Biochemist: One phenylalanine on the target, the nuclease HARBI1 from Hydra vulgaris, is ringed by side chains from our 86-residue minibinder.

The target sequence is: MTANTFGIAVCTTSAVIFEVCNAIVKYIGPRFVNLPKNKQQMREKISEFESKFGMIQAFGCVDGTHIPIVCPTNHSQDYFCYKQYYSLQVQAVCDYKGSFLDVECMWPGSVHDAKVFSNSSINTNLRSSRLPGTFQTITKNKIKVPCYLIGGPAYPLLPHCMKEYSTCKKNDEVIFNSMLRTARNPIECAFGRLKAHPIFSCIDGESEVIRKALTEYISENYVQKQTVYTK

The starting binder is: SHRNVEVEVKPDHIVLRMKEPGMPIIVIQVLPAKDGDPNRRILRIIVVSEEDYRRGLAEERGRSISVELTIQELQNLIVPAAVLVQ

The predicted pose of the binder on its target:
């Protein structure tokens, strides 16, 4: 959008765009990016996730990603991430199809994923049972499985946050890791779409909308699954 | 950084008022899709004078853009916007 389209002076255009984005995020965002609000919505998320990936009681994925930024004027080393560029750490939760349920982006790029998660609202709410939760009892061993998210490799292992085995000693652990990696595909695709979003680059919006749509289509339809190796 | 902008939240729209005198206001709203599809919404942004807004003429007299989006497309707009404003 240009200042002439809206009758806004050119010298105020970036400030106006910032305030429009801020208002959308603060006042519209909660209507469309939200976690399950009741047990029925939670059961629906769990059912959808199990139907697609075979994981019981999982309702989504949680992971972090780095969004590159221009070197900040102040405290620049706080933003320098392990990938050797300046960034913001973004943590997101998505459902089985990669739709965002939650986003937290309050942290500089040097902050480790585990610290971001341990201080996050999603972790606090899951630990305190503020999200609507159900349990499913596994018949064989009588273990009650809470609702949980599937976390990235750097995330902690918690009752509400599952992660892959770092070293597999048995075939069932290899199979679990393979299923869990497949089940994390939605968050990887969601981050791909996030990083490609034209709001970060101010380029031809029409061309970028089309390219982004094609990119998302290809990413969702051509993800290759690897054969699981038996130890 | 940001400018001094006053935000008024109404049940069905948001009003942004720049503090500089004589500047137009910005109205932001999310509307149902024209065909009634529950999986789509219209995001509309209207630039209009304070006077015309007060008279209920924002839609008639304002300059606007509208984009019809699926819920997922709207989420894909909101999340990058959240990153941008950090």
């Amino acid at each position: 959008m240009t200042a002439n389209t809206f009758g806004i002076a050119v010298c105020t255009t970036s400030a106006v765009i910032f305030e429009v984005c801020n208002a959308i995020v603060k006042y519209i965002g909660p209507r469309f990016v939200n976690l399950p609000k009741n047990k029925q919505q939670m059961r629906e998320k769990i059912s959808e996730f199990e139907s697609k990936f075979g994981m019981i009681q999982a309702f989504g994925c949680v992971d972090g990603t780095h969004i590159p930024i221009v070197c900040p004027t102040n405290h620049s080393q706080d933003y320098f991430c392990y990938k050797q560029y300046y960034s913001l750490q973004v943590q997101a939760v998505c459902d089985y199809k990669g739709s965002f349920l939650d986003v937290e982006c309050m942290w500089p790029g040097s902050v480790h994923d585990a610290k971001v998660f341990s201080n996050s609202s999603i972790n606090t709410n899951l630990r305190s049972s503020r999200l609507p939760g159900t349990f499913q009892t596994i018949t064989k061993n009588k273990i009650k499985v809470p609702c949980y998210l599937i976390g990235g490799p750097a995330y902690p292992l918690l009752p509400h946050c599952m992660k892959e085995y770092s070293t597999c000693k048995k075939n069932d652990e290899v199979i679990f890791n393979s299923m869990l990696r497949t089940a994390r595909n939605p968050i990887e695709c969601a981050f791909g779409r996030l990083k490609a979003h034209p709001i970060f680059s101010c380029i031809d919006g029409e061309s970028e909308v089309i390219r982004k749509a094609l990119t998302e289509y290809i990413s969702e339809n051509y993800v290759q699954k690897q054969t699981v190796y038996t130890k | 950084s940001h400018r001094n902008v006053e935000v008024e939240v109404k049940p069905d729209h948001i009003v942004l008022r720049m503090k500089e005198p004589g500047m137009p206001i910005i109205v932001i709203q999310v509307l149902p899709a024209k065909d009634g599809d529950p999986n789509r919404r219209i995001l509309r942004i209207i630039v209009v004078s304070e006077e015309d807004y007060r008279r209920g003429l924002a839609e008639e007299r304002g300059r606007s853009i509208s984009v019809e989006l699926t819920i997922q497309e709207l989420q894909n707009l909101i999340v990058p916007a959240a990153v941008l404003v950090q």

How do they meet?

Structural biologist: Every structure and binding effect we discuss is inferred by computation, and none is measured. That phenylalanine is target F32, where the binder's sheet and helix 3 converge. The sheet covers target V20, A23, Y27 and I28, while the helix reaches toward target L194 and F200. Each trial alters the best design so far, the parent sequence.

Biochemist: The first trial pairs V83L with L84F in helix 3. V83 touches target I67, V90, C105 and F200, and L84 touches target I199. What happens?

Structural biologist: The modelled interface is about as good as before, so the parent sequence stays. The binder shifts, L83 loses target F200, and F84 turns to target F18 and C21, apparently trading one hydrophobic patch for another.

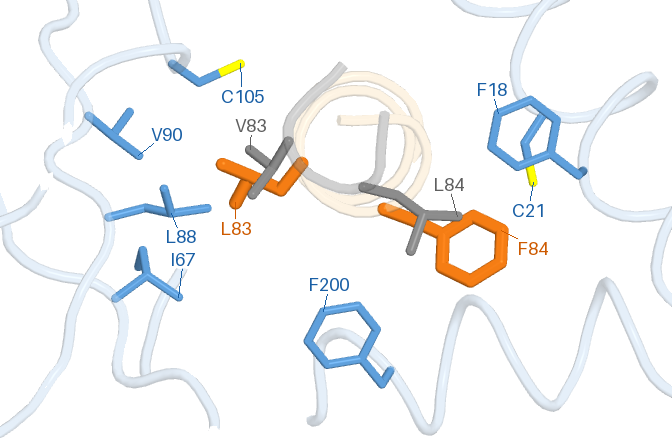
V83L and L84F near target F18, C21, I67 and F200, with old side chains gray, new ones orange and target residues blue. Only one of the repeated predictions is pictured each time, with dashes for its possible hydrogen bonds; the text counts only contacts that most of the models share.

Biochemist: What about R44Q, in strand 4, where the arginine has no lasting target contact?

Structural biologist: Predicted affinity hardly moves, and the swap is dropped. Glutamine finds no partner either, which probably explains it.

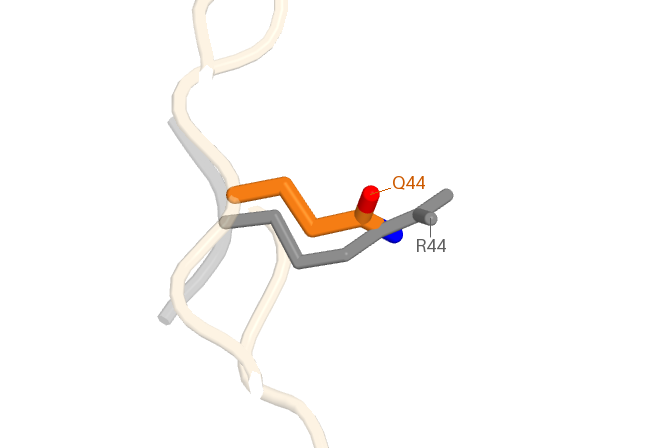
R44Q, with no target residue close enough to draw.

Biochemist: Next come M23L and N76D. M23, in a loop, grazes target T12, while the backbone of N76, in helix 3, hydrogen-bonds to target H197.

Structural biologist: The pair is expected to enhance affinity, and both enter the parent sequence. L23 has no steady contact. D76 keeps the backbone bond and forms a salt bridge with target R193. That charge pairing may help, but the pose also shifts, and neither swap is tested alone.

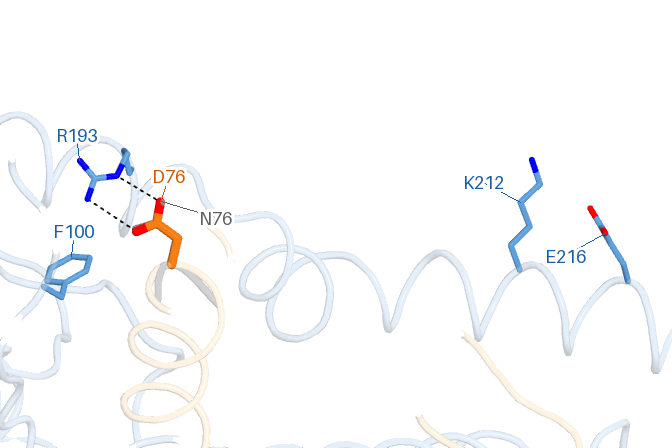
N76D with target F100, R193, K212 and E216.

Biochemist: And Q75D with D76L? In helix 3, Q75 lies against target F32 and V33 and hydrogen-bonds to the F32 backbone, while D76 holds that salt bridge.

Structural biologist: The modelled interface deteriorates sharply, so both are discarded. D75 touches only target F100, and L76 rests on target R193 and L194. Aspartate's side chain cannot donate a hydrogen bond as glutamine's does, leucine cannot pair with a charge, and binder Q72 loses its bond to target S99. These losses may add up.

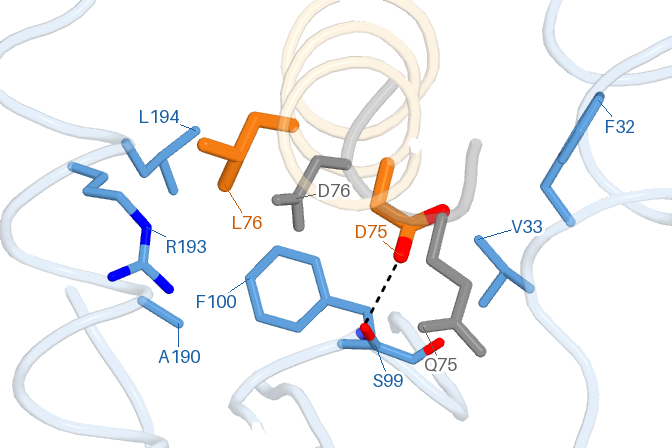
Q75D and D76L among target F32, V33, F100, R193 and L194.

Biochemist: I71, also in helix 3, leans on target F32. What does I71F do?

Structural biologist: The modelled interaction gets weaker, and isoleucine stays. F71 still meets target F32, but the binder moves, its Q75 losing packing against that ring and its I78 leaving target V33. The added bulk probably unsettles the neighbours.

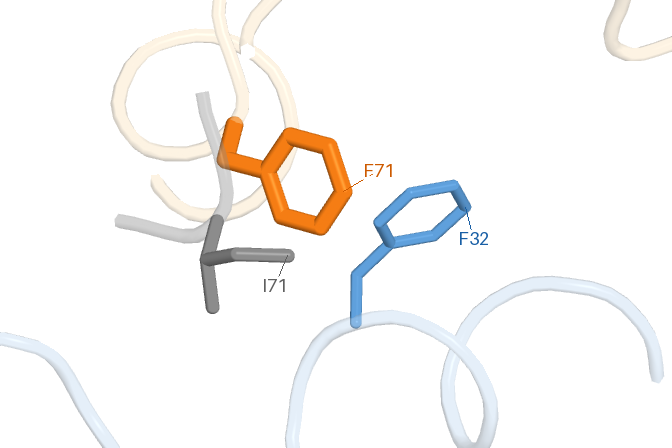
I71F beside target F32.

Biochemist: Now P80W with V83R, in the same helix. P80 touches target L194, H197 and F200, and V83 sits in its hydrophobic patch around target I67.

Structural biologist: They come out about level by the score, and neither is kept. W80 reaches target I199, F200 and L214, while R83 retains only target F200. A gain might be cancelling a loss, though this trial cannot separate them.

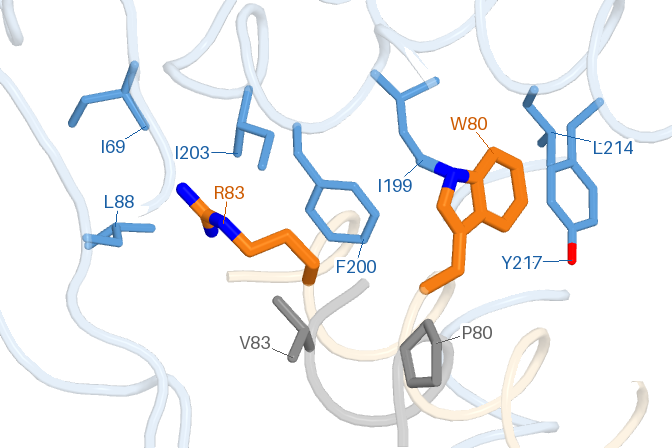
P80W and V83R near target L88, I199, F200 and L214.

Biochemist: What if that proline, beside target L194, H197 and F200, changes alone, as P80Q?

Structural biologist: The modelled interface improves, and Q80 joins the parent sequence. It touches target I199, and in the shifted pose binder Q72 bonds to the backbone of target K97 while binder L77 meets target I24. Proline lacks the amide hydrogen used in helical bonding, so replacing it may let the helix settle better.

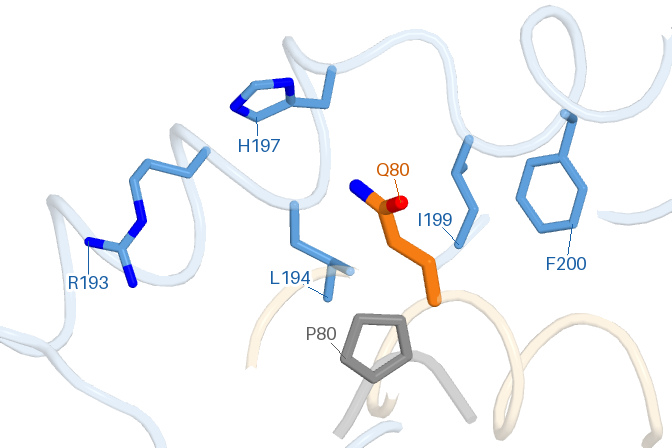
P80Q with target L194, H197, I199 and F200.

Biochemist: Binder L84 now contacts target C21 and F200. How does L84W fare?

Structural biologist: Expected affinity is much the same, so leucine remains. Tryptophan spans target F18, C21, I199 and I203, but binder L77 and Q86 lose contacts, perhaps offsetting the wider coverage.

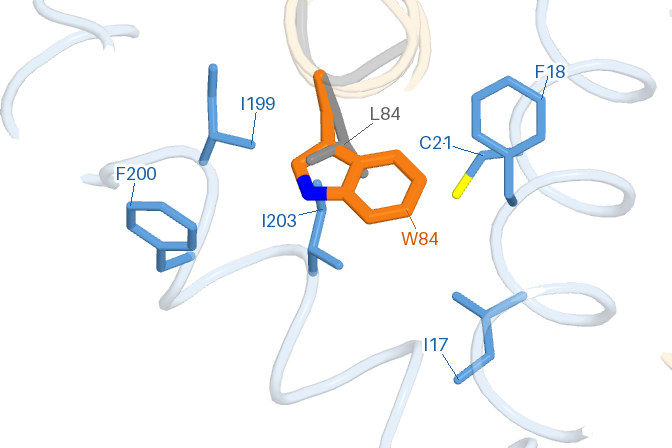
L84W among target F18, C21, I199, F200 and I203.

Biochemist: Over in strand 3, binder I28 rests on target V20. What about I28Y?

Structural biologist: It is expected to reduce affinity greatly and is rejected. Tyrosine still touches target V20, but binder L16 slips from that valine toward target E19, and binder L77 loses target I24. A large ring with a polar tip probably fits this hydrophobic spot poorly.

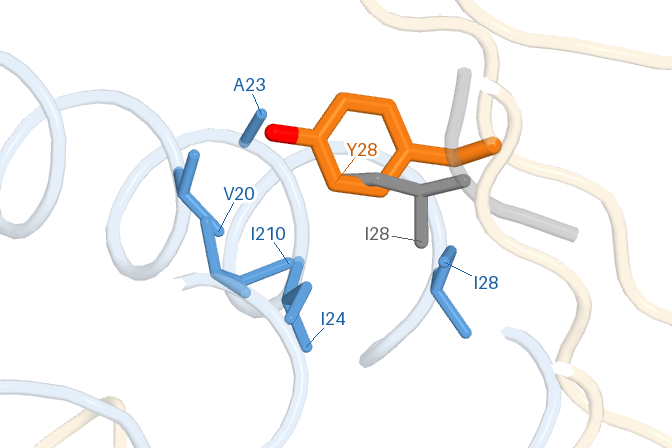
Binder I28Y near target V20, A23 and I24.

Biochemist: Then D76Q, at the aspartate that pairs with target R193?

Structural biologist: The modelled interaction is about equally strong, and D76 stays. Q76 only brushes target R193, L194 and I199, while binder Q75 gains a bond to the backbone of target F100. The salt bridge seems dispensable, perhaps because the shifted pose compensates.

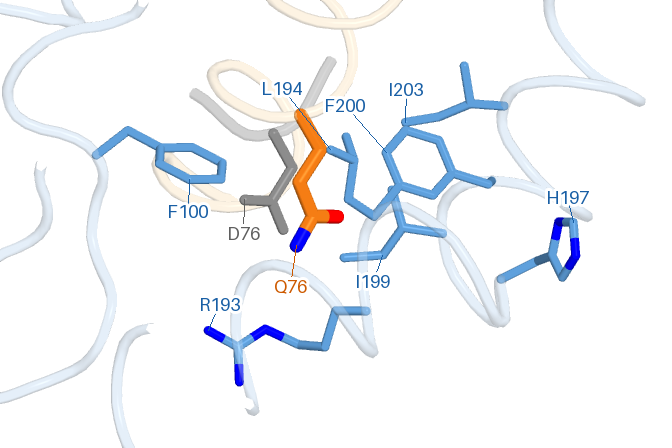
D76Q beside target R193, L194 and I199.

Biochemist: Take L16K with Q80F. L16, in strand 2, covers target V20 and A23, and Q80 touches target I199.

Structural biologist: That design is inferior by the score and is set aside. K16 forms a salt bridge with target E19, and F80 meets target L194, F200 and A213. Losing the leucine's hydrophobic contacts may outweigh these gains, but either swap could be responsible.

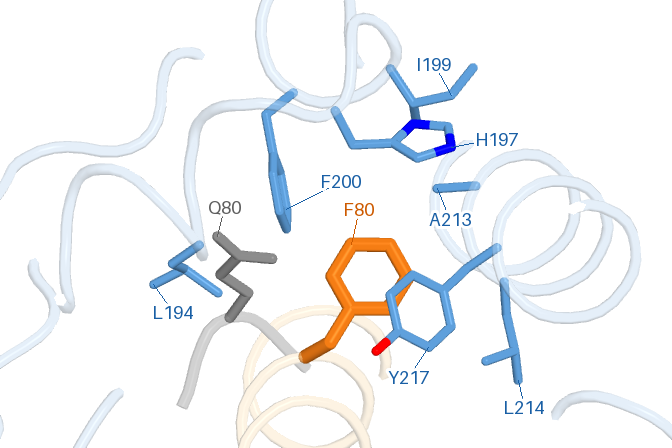
Q80F with target L194, I199, F200 and A213.

Biochemist: L74, in helix 3, is another neighbour of target F32. What follows from L74F?

Structural biologist: No real change in predicted affinity, so it isn't kept. The ring adds target I28 to its contacts, but that apparently counts for little.

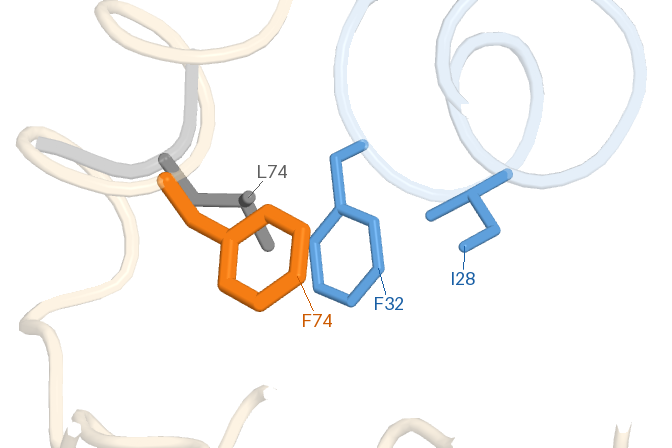
L74F beside target I28 and F32.

Biochemist: How about I14V with I78A? I14, in strand 2, touches target Y27 and I28. I78, in helix 3, sits against target I28, G29, F32 and V33.

Structural biologist: The modelled interface deteriorates, and both isoleucines stay. V14 meets target A23 and Y27, A78 keeps only target I28, and binder V7 and V9 come off target Y27. The smaller side chains probably leave space unfilled, though their separate costs are unknown.

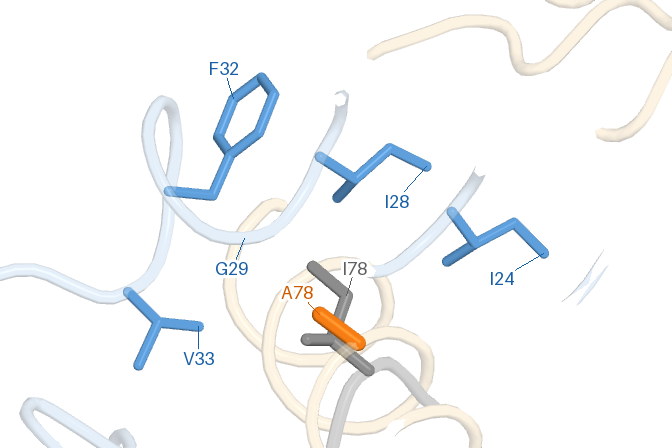
I78A near target I28, G29, F32 and V33.

Biochemist: Back at binder L16, over target V20 and A23, what does L16I do?

Structural biologist: It roughly ties by the score, leaving the parent sequence unchanged. Isoleucine holds both contacts and adds target E19, suggesting that a similar aliphatic side chain serves equally well.

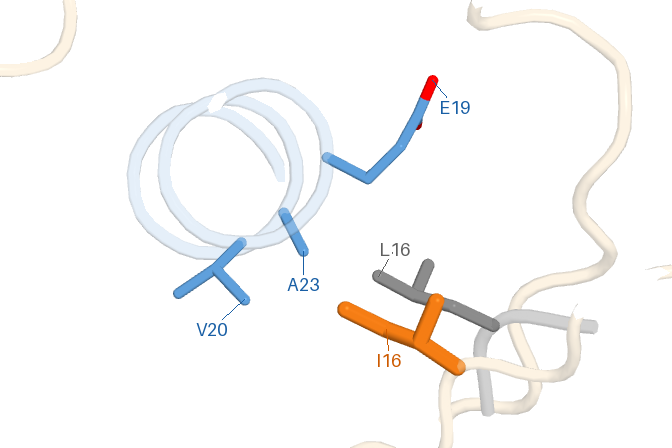
L16I with target E19, V20 and A23.

Biochemist: R41, in strand 4, lies against target F32. And R41F?

Structural biologist: Modelled binding holds steady, and arginine remains. F41 touches the same ring, while binder I71 loses it and binder I26 gains target L214. The positive charge appears unnecessary.

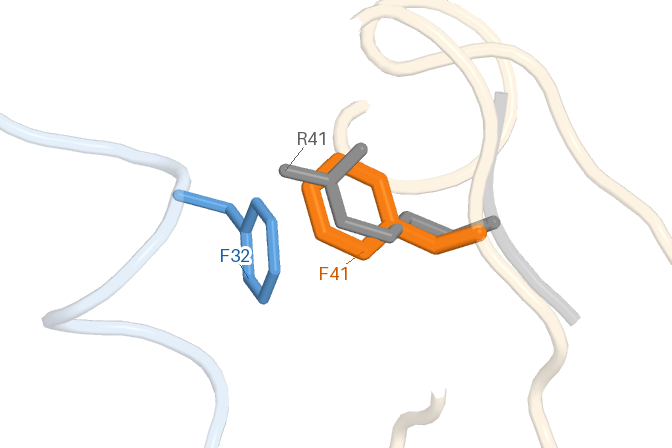
R41F beside target F32.

Biochemist: What about L74W, at the leucine adjoining target F32?

Structural biologist: The modelled interface is no better or worse to speak of, so the swap is dropped. W74 contacts target I28 and F32, while binder I78 exchanges target F32 for I24. The packing seems merely redistributed.

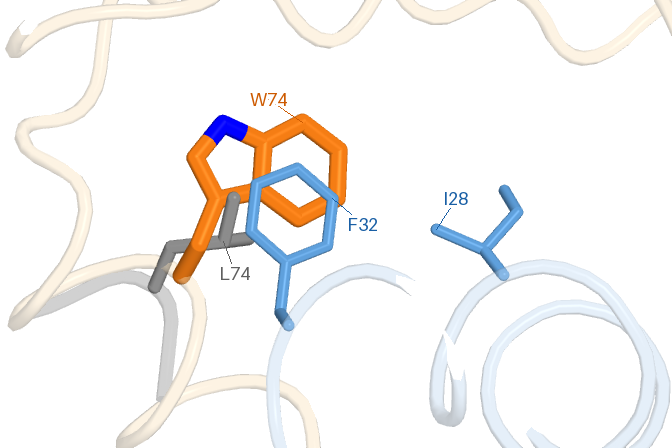
L74W with target I28 and F32.

Biochemist: Suppose L74F comes with S1T. L74 touches target F32, and S1, in the opening loop, has no stable contact.

Structural biologist: Affinity is expected to stay about the same, and neither is retained. F74 meets target F32 and T1 remains free, consistent with both positions being tolerant.

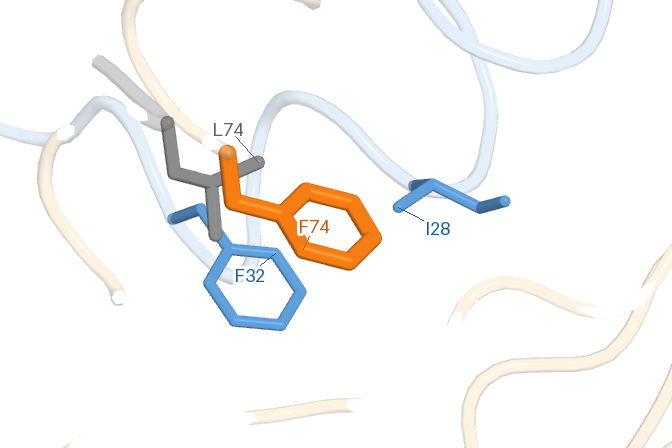
L74F near target I28 and F32.

Biochemist: And H2Q with Q80S? H2, in that loop, skims target E19, and Q80 rests on target I199.

Structural biologist: The pair is about even by the score, so the parent sequence stands. Q2 has no steady partner, and S80 touches target H197 and F200. This suggests that the earlier gain at position 80 owes more to removing proline than to glutamine itself.

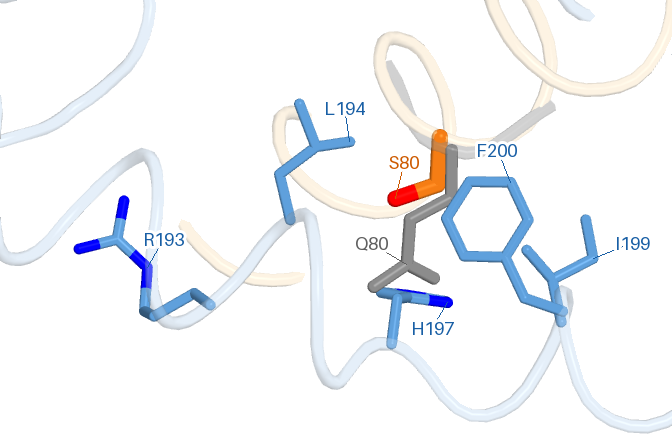
Q80S among target H197, I199 and F200.

Biochemist: Which design is best overall?

Structural biologist: The one carrying M23L, N76D and P80Q. It is far superior to the start by the score, and its interface is predicted with confidence.

Its sequence is: SHRNVEVEVKPDHIVLRMKEPGLPIIVIQVLPAKDGDPNRRILRIIVVSEEDYRRGLAEERGRSISVELTIQELQDLIVQAAVLVQ

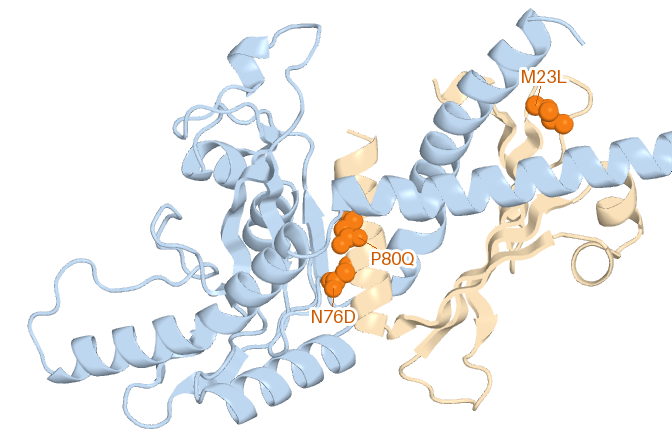
The final complex, with the target pale blue, the binder pale orange and the side chains changed by M23L, N76D and P80Q as orange spheres.

Biochemist: So what does this target want from a binder?

Structural biologist: The predictions favor an aliphatic sheet face, with binder I14, leucine or isoleucine at 16, and I28 covering the target helix around V20 and Y27. Around target F32 they favor binder I71 and I78, with Q75 supplying a hydrogen bond to the backbone. Position 80 does better with glutamine than proline, and serine appears acceptable. Position 76, near target R193, takes aspartate or glutamine.

Aromatic rings at binder positions 41, 74 and 84 bring no predicted gain. The models argue against phenylalanine at 71 and especially tyrosine at 28. They also disfavor L16K with Q80F, I14V with I78A and, strongly, Q75D with D76L, although those warnings apply to the pairs rather than to any single swap.